The starting design is an antibody Fv, a pair of heavy and light variable domains, directed at ketohydroxyglutarate aldolase from Pseudonocardiaceae. The target sequence shown may be just one domain of the enzyme.

Target: MDKVVVSVADDSLSQLTAVVAALREAGLEVDDVLEALGMVTGSIAPEALGTLKDVPGVADVERQRVLRLPPS

Starting design: VH: QVQLQQSGPELVRPGASVKISCKASGYTFTNYHMNWVKQRPGQGLEWIGWINTYDGNTKYNEKFKGKATLTVDKSSSTAFMQLSSLTSEDSAVYFCATILGRSGMYWGQGTTVTVSS VL: DIVMTQAAFSNPVTLGTSASISCRSSKSLQLIEGMDLLYWYLQRPGQSPQLLIYRASNRASGVPDRFSGSGSGTDFALRISRVEAEDVGVYYCGQLKAEPYTFGTGTKLELK

Modelled complex:
Amino acid sequence: MDKVVVSVADDSLSQLTAVVAALREAGLEVDDVLEALGMVTGSIAPEALGTLKDVPGVADVERQRVLRLPPS
Amino acid sequence: QVQLQQSGPELVRPGASVKISCKASGYTFTNYHMNWVKQRPGQGLEWIGWINTYDGNTKYNEKFKGKATLTVDKSSSTAFMQLSSLTSEDSAVYFCATILGRSGMYWGQGTTVTVSS
Amino acid sequence: DIVMTQAAFSNPVTLGTSASISCRSSKSLQLIEGMDLLYWYLQRPGQSPQLLIYRASNRASGVPDRFSGSGSGTDFALRISRVEAEDVGVYYCGQLKAEPYTFGTGTKLELK
């Protein structure tokens, strides 16, 4: 599961509830909805991450960076 | 250009009410919540609450429930804050502020409320 | 409520030198790693607060590049290189991580 922040498009902020519902349908496990900022946080399976960008009303998806060192 | 134009200064008596306006321009008013912030000398900045300018839903800081009432008029792109049962503790500068593009707050010029005995 | 702590005064600075202003929060402002909901505002004398830095390190539109923000979690700083007379005022940090939104008490920048 990857931690993500989804930014909702400005013209979709009035429909935030519908956007959140669509994000859940796409596989996002919602942690928080920061209504006044138009941001939704949660976790998603890595293979489903790309589908969040296609949800209507989504402007951007930011993934938490994970530093992984290769085996030596 | 984003602009938040607030109504002029108010001098009011204890026990009265006052209603402050905040007219927005340069952006789509109903896309963003309107926040209100109180500033007293030496007290810093206190968030009062926000109003969802599209549907009128509100969220208040517990300290201001019963003191402040937030409303909007979508047709004029104007937000309002009413302060009731005024005391000297309510003498302050009050700001409206909006959060645009998932950035921080952009502030109006402020409205000074003076509660005189 | 998240408490935001700032010193009331910075060390006085000479024009053209740098200043640094600290801010601490009582709880982490991190939404995810690399995104902290910490904001810096400048209130010049007689004016309303002006956004300088959003999400800890991003300059707001029109803000000179001599302003920079850093830090994460609970410890943050604003750096001003090449301080100018127009930079005099009170600097507030504020958080949008949790309601009620809260601000530091402000740090006054003074010229020597």

None of these antibodies has been made or assayed, so every structure and every effect on binding is a computed prediction. Residues are numbered sequentially along each chain, not by an antibody numbering scheme.

The heavy chain lies against the target's loops. Heavy Asn31 and Tyr32 hydrogen bond to target Asp10, while heavy His33 and Asn52 do the same with target Glu35. From CDR-H3, heavy Arg102 forms a salt bridge with target Asp10, bonds to the backbone of Val8 and packs against Ser7 and Met39.

The light chain covers a greasier surface. Light Leu31, Ile32 and Met35 gather around target Val5 on a strand, and light Leu37 and Leu96 meet target Leu37. Light Arg55 pairs with target Glu62. Each design is built on the running best and compared with it, beginning with this one.

Against the running best, light Leu37 to Pro is predicted to tie on binding. The leucine, in CDR-L1, rests on target Leu37, whereas the compact proline only grazes target Leu34 and Leu37. Heavy Ile99 and light Tyr39 pick up contacts with target Ala36 and Leu37, and other contacts come and go, which may even things out. The leucine stays.

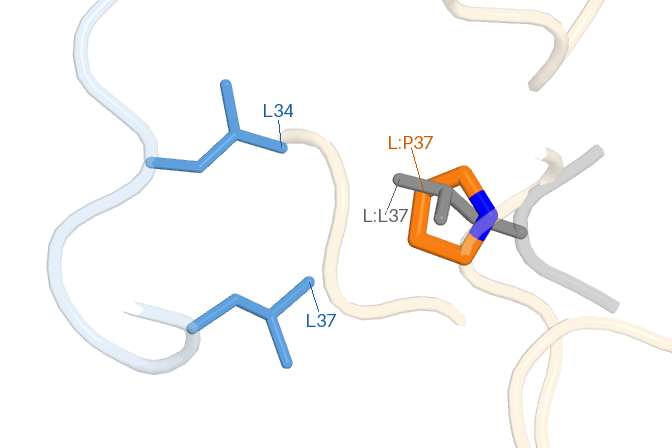
Light Leu37 to Pro beside target Leu34 and Leu37, with the old side chain in gray, the new one in orange and target residues in blue. The close-ups each come from a single predicted structure, whose polar contacts are dashed; the description keeps to bonds found in a majority of the models.

With heavy Arg102 to Phe and light Lys97 to Met, predicted binding is far down, and the model cannot place the antibody reliably. Light Lys97, in CDR-L3, only brushes target Leu34. The arginine supplies a salt bridge and a backbone hydrogen bond that a phenyl ring cannot make, so it is the likelier source of trouble, although the paired mutations prevent a firm assignment. Both are dropped.

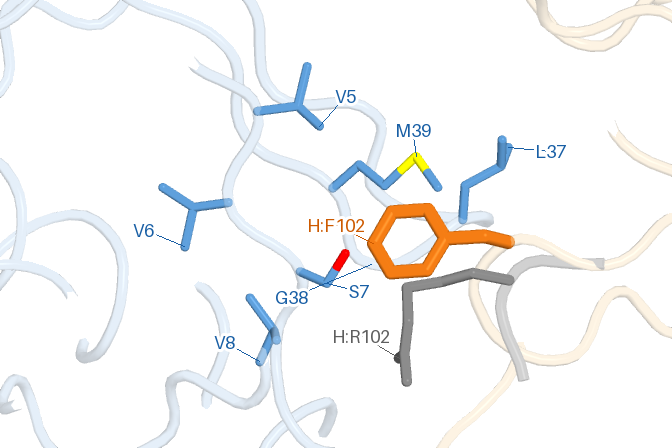
Heavy Arg102 to Phe, laid onto the earlier pose, near target Ser7, Val8, Leu37 and Met39.

Light Ile32 to Arg is likely a setback for binding. The isoleucine in CDR-L1 packs against target Val5 and Gln64. Arginine keeps the Val5 contact and adds a salt bridge to target Glu62, but both it and light Glu33 cease to pack on Gln64. An exposed salt bridge competes with water and may be a poor exchange for close packing. Isoleucine is retained.

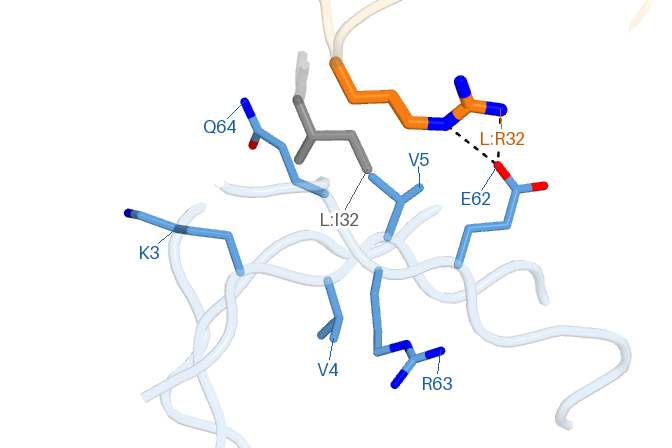
Light Ile32 to Arg among target Val5, Glu62 and Gln64.

The predicted effect of light Glu33 to Val on binding is neutral. Both residues lie against target Gln64 and hydrogen bond to it through their backbone, an interaction that needs no carboxylate. Valine adds packing and a backbone hydrogen bond with target Arg65, while light Leu37 slips off target Leu37. With no net advantage, the glutamate remains.

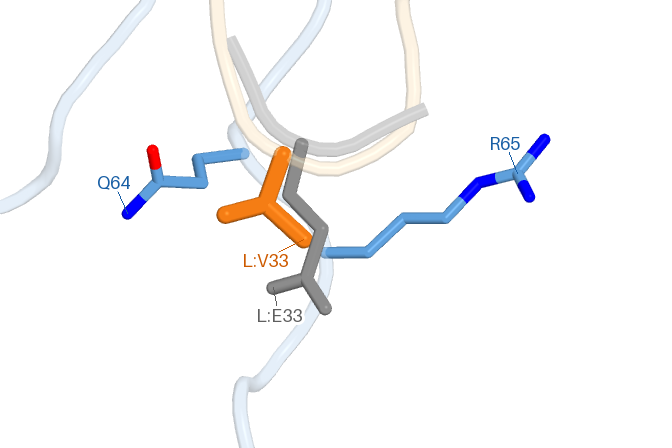
Light Glu33 to Val next to target Gln64 and Arg65.

In the light Leu37 to Ile variant, predicted recognition of the target is about equal to that of the running best. Isoleucine branches closer to the backbone and makes only glancing contact with target Leu37. Heavy Asn31 also loses its bond to the target Asp10 backbone, and heavy Arg102 its packing on Met39. As with proline, the position seems tolerant of a different nonpolar shape. The mutation is not kept.

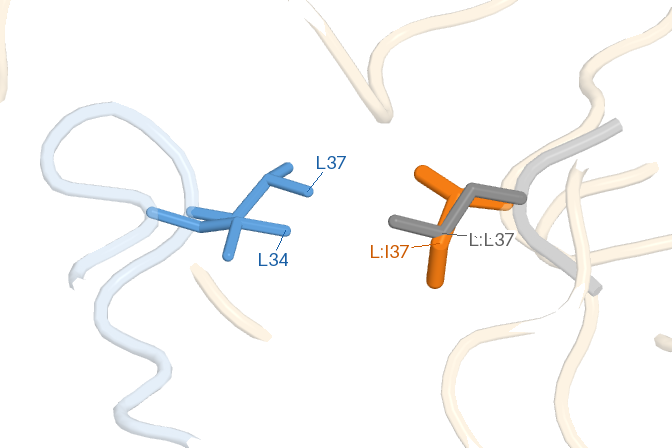
Light Leu37 to Ile facing target Leu34 and Leu37.

Heavy Met105 to Phe likely wins on binding. Neither side chain at this CDR-H3 position keeps steady contact with the target, and the only interface change is that light Leu37 leaves target Leu37. The contacts therefore do not explain the gain. A rigid ring might support the base of the loop better than flexible methionine, but that is conjecture. This design becomes the running best.

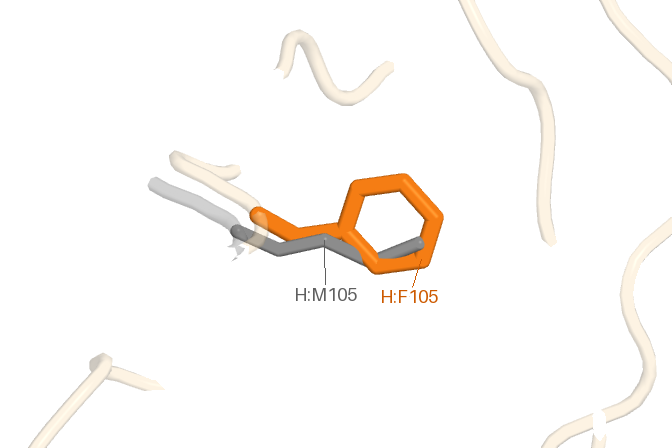
Heavy Met105 to Phe, with no target residue close enough to be drawn.

For heavy Asn52 to Glu with light Leu31 to Gln, predicted binding falls far below the running best, and no dependable pose emerges. Heavy Asn52, in CDR-H2, now just reaches target Glu35, so a glutamate there would bring like charges together. Light Leu31 sits on target Val5, Leu34 and Thr41, a largely nonpolar patch ill suited to an amide. Either mutation could be responsible, and neither is adopted.

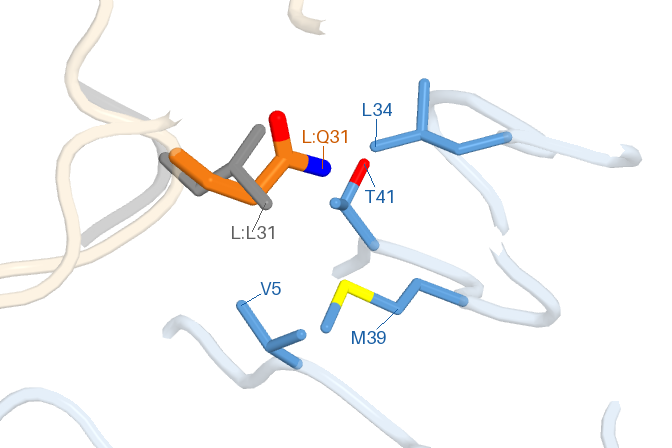
Light Leu31 to Gln, laid onto the earlier pose, over target Val5, Leu34, Met39 and Thr41.

Heavy Ile99 to Arg is likely a major setback, leaving the modelled complex without a settled arrangement. In the running best this CDR-H3 isoleucine packs against target Leu37. Arginine is longer and charged, and probably cannot be accommodated against that hydrophobic side chain, however acidic the target is elsewhere. Isoleucine stays.

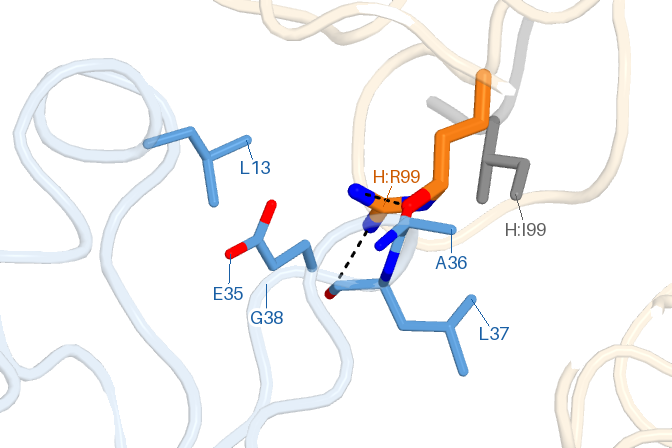
Heavy Ile99 to Arg near target Glu35, Ala36 and Leu37.

The predicted effect of light Glu33 to Thr together with light Met35 to Ser is strongly negative. Methionine had covered target Val5 and Glu62, and the short, polar serine makes no lasting contact. Threonine packs on those same residues but lacks the backbone bond to target Gln64. The whole pose shifts, and light Leu31 comes away from target Val5 and Leu34. Since valine was tolerated at light position 33, suspicion leans toward the loss of methionine, though neither mutation is tested alone. Both are discarded.

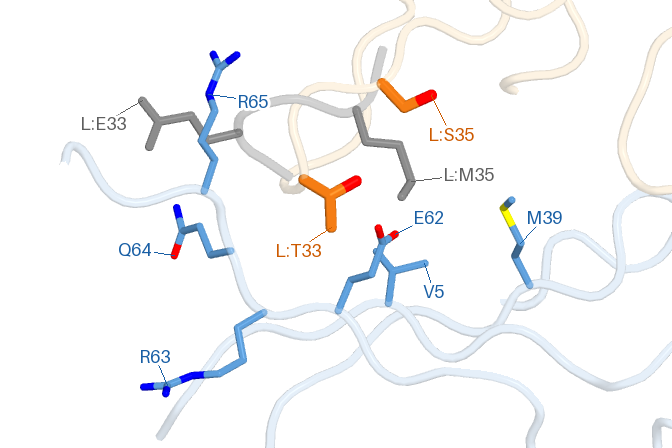
Light Glu33 to Thr and Met35 to Ser near target Val5, Met39, Glu62 and Gln64.

In the heavy Arg102 to Leu variant, predicted recognition is poorer than in the running best. Here the arginine hydrogen bonds to target Ser7 and packs along Ser7 and Met39. Leucine has no side-chain donor and makes only faint contact with target Ser7, Leu37 and Met39. This single mutation suggests that the site needs reach and hydrogen bonding as well as a hydrocarbon surface, in keeping with the phenylalanine design. Arginine is retained.

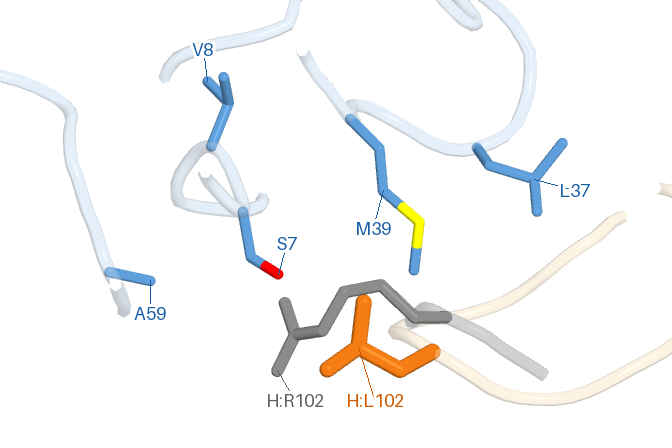
Heavy Arg102 to Leu near target Ser7, Val8, Leu37 and Met39.

Against the running best, heavy Thr30 to Lys with light Leu31 to Trp is predicted to win on binding. The tryptophan gives up leucine's contact with target Val5 but spreads across Leu34, Met39, Val40 and Thr41 and hydrogen bonds to Asp32. An indole suits such a site, offering a broad face to the strand and an NH to the acid at its edge.

In CDR-H1, the threonine had hardly reached target Ser14, whereas the lysine bonds to it through its own backbone. Heavy Asn52 also engages Ser14, while heavy His33 and Ile99 lose some packing on the target loop from Glu35 to Leu37. The credit cannot be divided between the mutations, and both enter the running best.

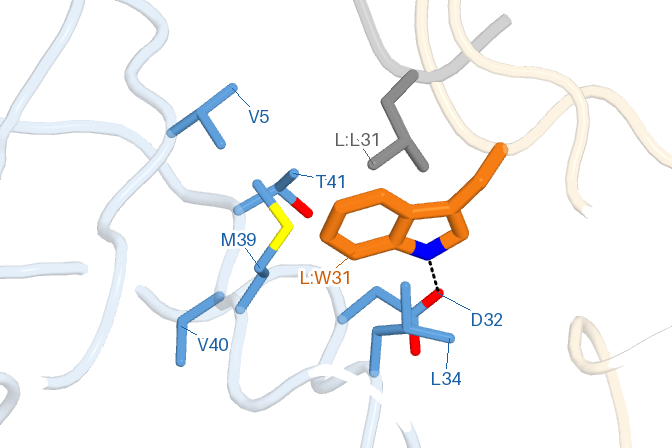
Light Leu31 to Trp against target Asp32, Leu34, Met39, Val40 and Thr41.

With heavy Asn57 to Asp, predicted binding is flat. This CDR-H2 position has no persistent target contact with either side chain, so the added negative charge presumably lies too far from the target's acids to matter. The running best is unchanged.

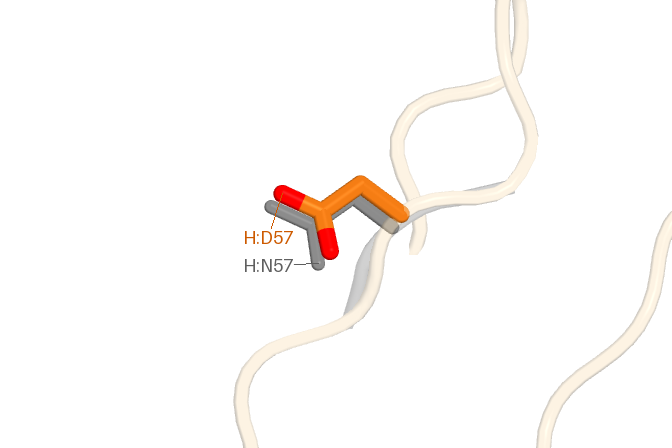
Heavy Asn57 to Asp, with no target residue near enough to appear.

Light Tyr39 to Phe is likely an improvement in binding. The tyrosine, at the end of CDR-L1, only skims target Leu37. Phenylalanine makes no steady contact itself, but light Arg55 in CDR-L2 now packs on that leucine. Removing the hydroxyl may let the surrounding side chains settle around a nonpolar partner, an indirect effect. The mutation is carried forward.

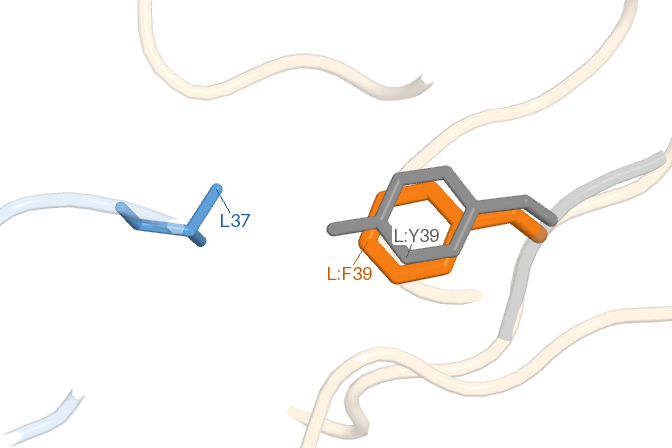
Light Tyr39 to Phe near target Leu37.

The predicted effect of light Leu96 to Asp is strongly negative, and the antibody finds no convincing position on the target. This CDR-L3 leucine packs against target Ala36. Aspartate would remove that hydrophobic contact and press a charge against a methyl group, probably at a high cost in lost hydration. Leucine is kept.

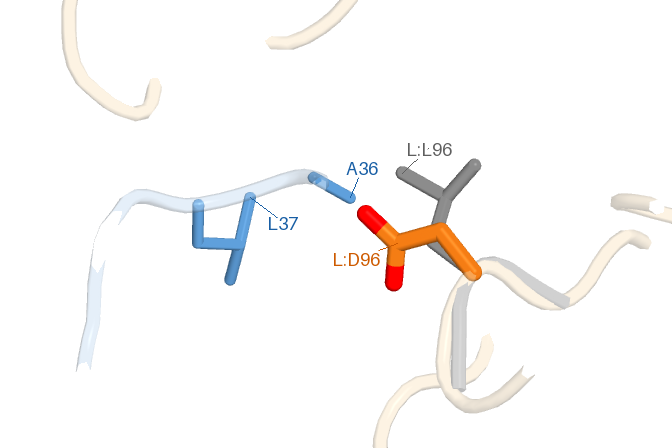
Light Leu96 to Asp, laid onto the earlier pose, beside target Ala36 and Leu37.

In the variant combining heavy Asn52 to Asp and light Leu37 to Gln, predicted recognition is far poorer, with no trustworthy pose. The asparagine packs on target Ser14 and hydrogen bonds to its backbone, and aspartate lacks the amide donor that may make this bond. Light Leu37 now rests on target Leu34, where glutamine would put a polar group against a hydrocarbon. The two effects cannot be separated, and both mutations are set aside.

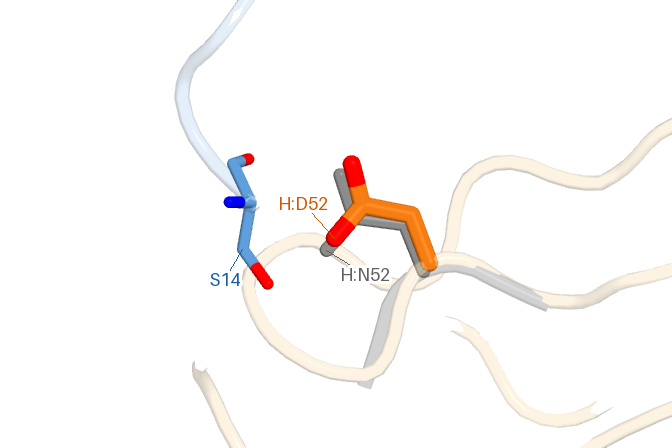
Heavy Asn52 to Asp, laid onto the earlier pose, next to target Ser14.

Light Leu37 to Glu likely loses on binding by a wide margin, and its placement on the target is likewise unresolved. The mutation puts a carboxylate where leucine packed against target Leu34. Proline and isoleucine were tolerated here in the starting design, so chemical character appears to matter more than exact shape. The leucine remains.

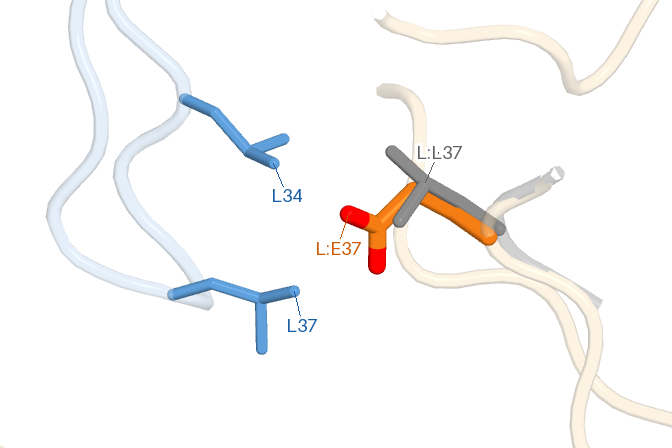
Light Leu37 to Glu, laid onto the earlier pose, by target Leu34 and Leu37.

The best design overall carries heavy Thr30 to Lys, heavy Met105 to Phe, light Leu31 to Trp and light Tyr39 to Phe. It is predicted to bind far better than the starting design, and its interface is modelled with confidence.

Final design: VH: QVQLQQSGPELVRPGASVKISCKASGYTFKNYHMNWVKQRPGQGLEWIGWINTYDGNTKYNEKFKGKATLTVDKSSSTAFMQLSSLTSEDSAVYFCATILGRSGFYWGQGTTVTVSS VL: DIVMTQAAFSNPVTLGTSASISCRSSKSLQWIEGMDLLFWYLQRPGQSPQLLIYRASNRASGVPDRFSGSGSGTDFALRISRVEAEDVGVYYCGQLKAEPYTFGTGTKLELK

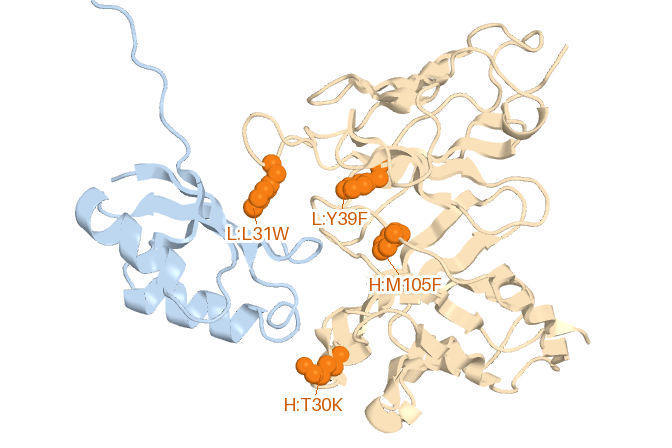
The whole final complex, with the target in pale blue, the antibody in pale orange and the side chains that differ from the start as orange spheres.

For this target, the predictions favor nonpolar cover over Val5 and the stretch from Leu34 to Thr41. Light Ile32, Met35, Leu37 and Leu96 and heavy Ile99 provide it, along with light Trp31, which also bonds to target Asp32 and was introduced together with heavy Lys30. Phenylalanines at heavy 105 and light 39 appear to help from behind the interface.

Around the polar loops, the predictions favor well-placed hydrogen bonding groups: heavy Tyr32 for target Asp10, heavy His33 for Glu35, and heavy Asn52 and the backbones of Lys30 and Asn31 for Ser14. Heavy position 102 is best served by arginine, which in the final model pairs with target Asp10 and bonds to the backbone at Val8, Leu37 and Gly38.

The changes to avoid are charges at the packing positions, whether arginine at heavy 99 or light 32 or an acid at light 37 or 96, and a nonpolar replacement for heavy Arg102. On the weaker evidence of paired mutations, the predictions also disfavor acids at heavy 52 and small or polar residues at light 31 and 35.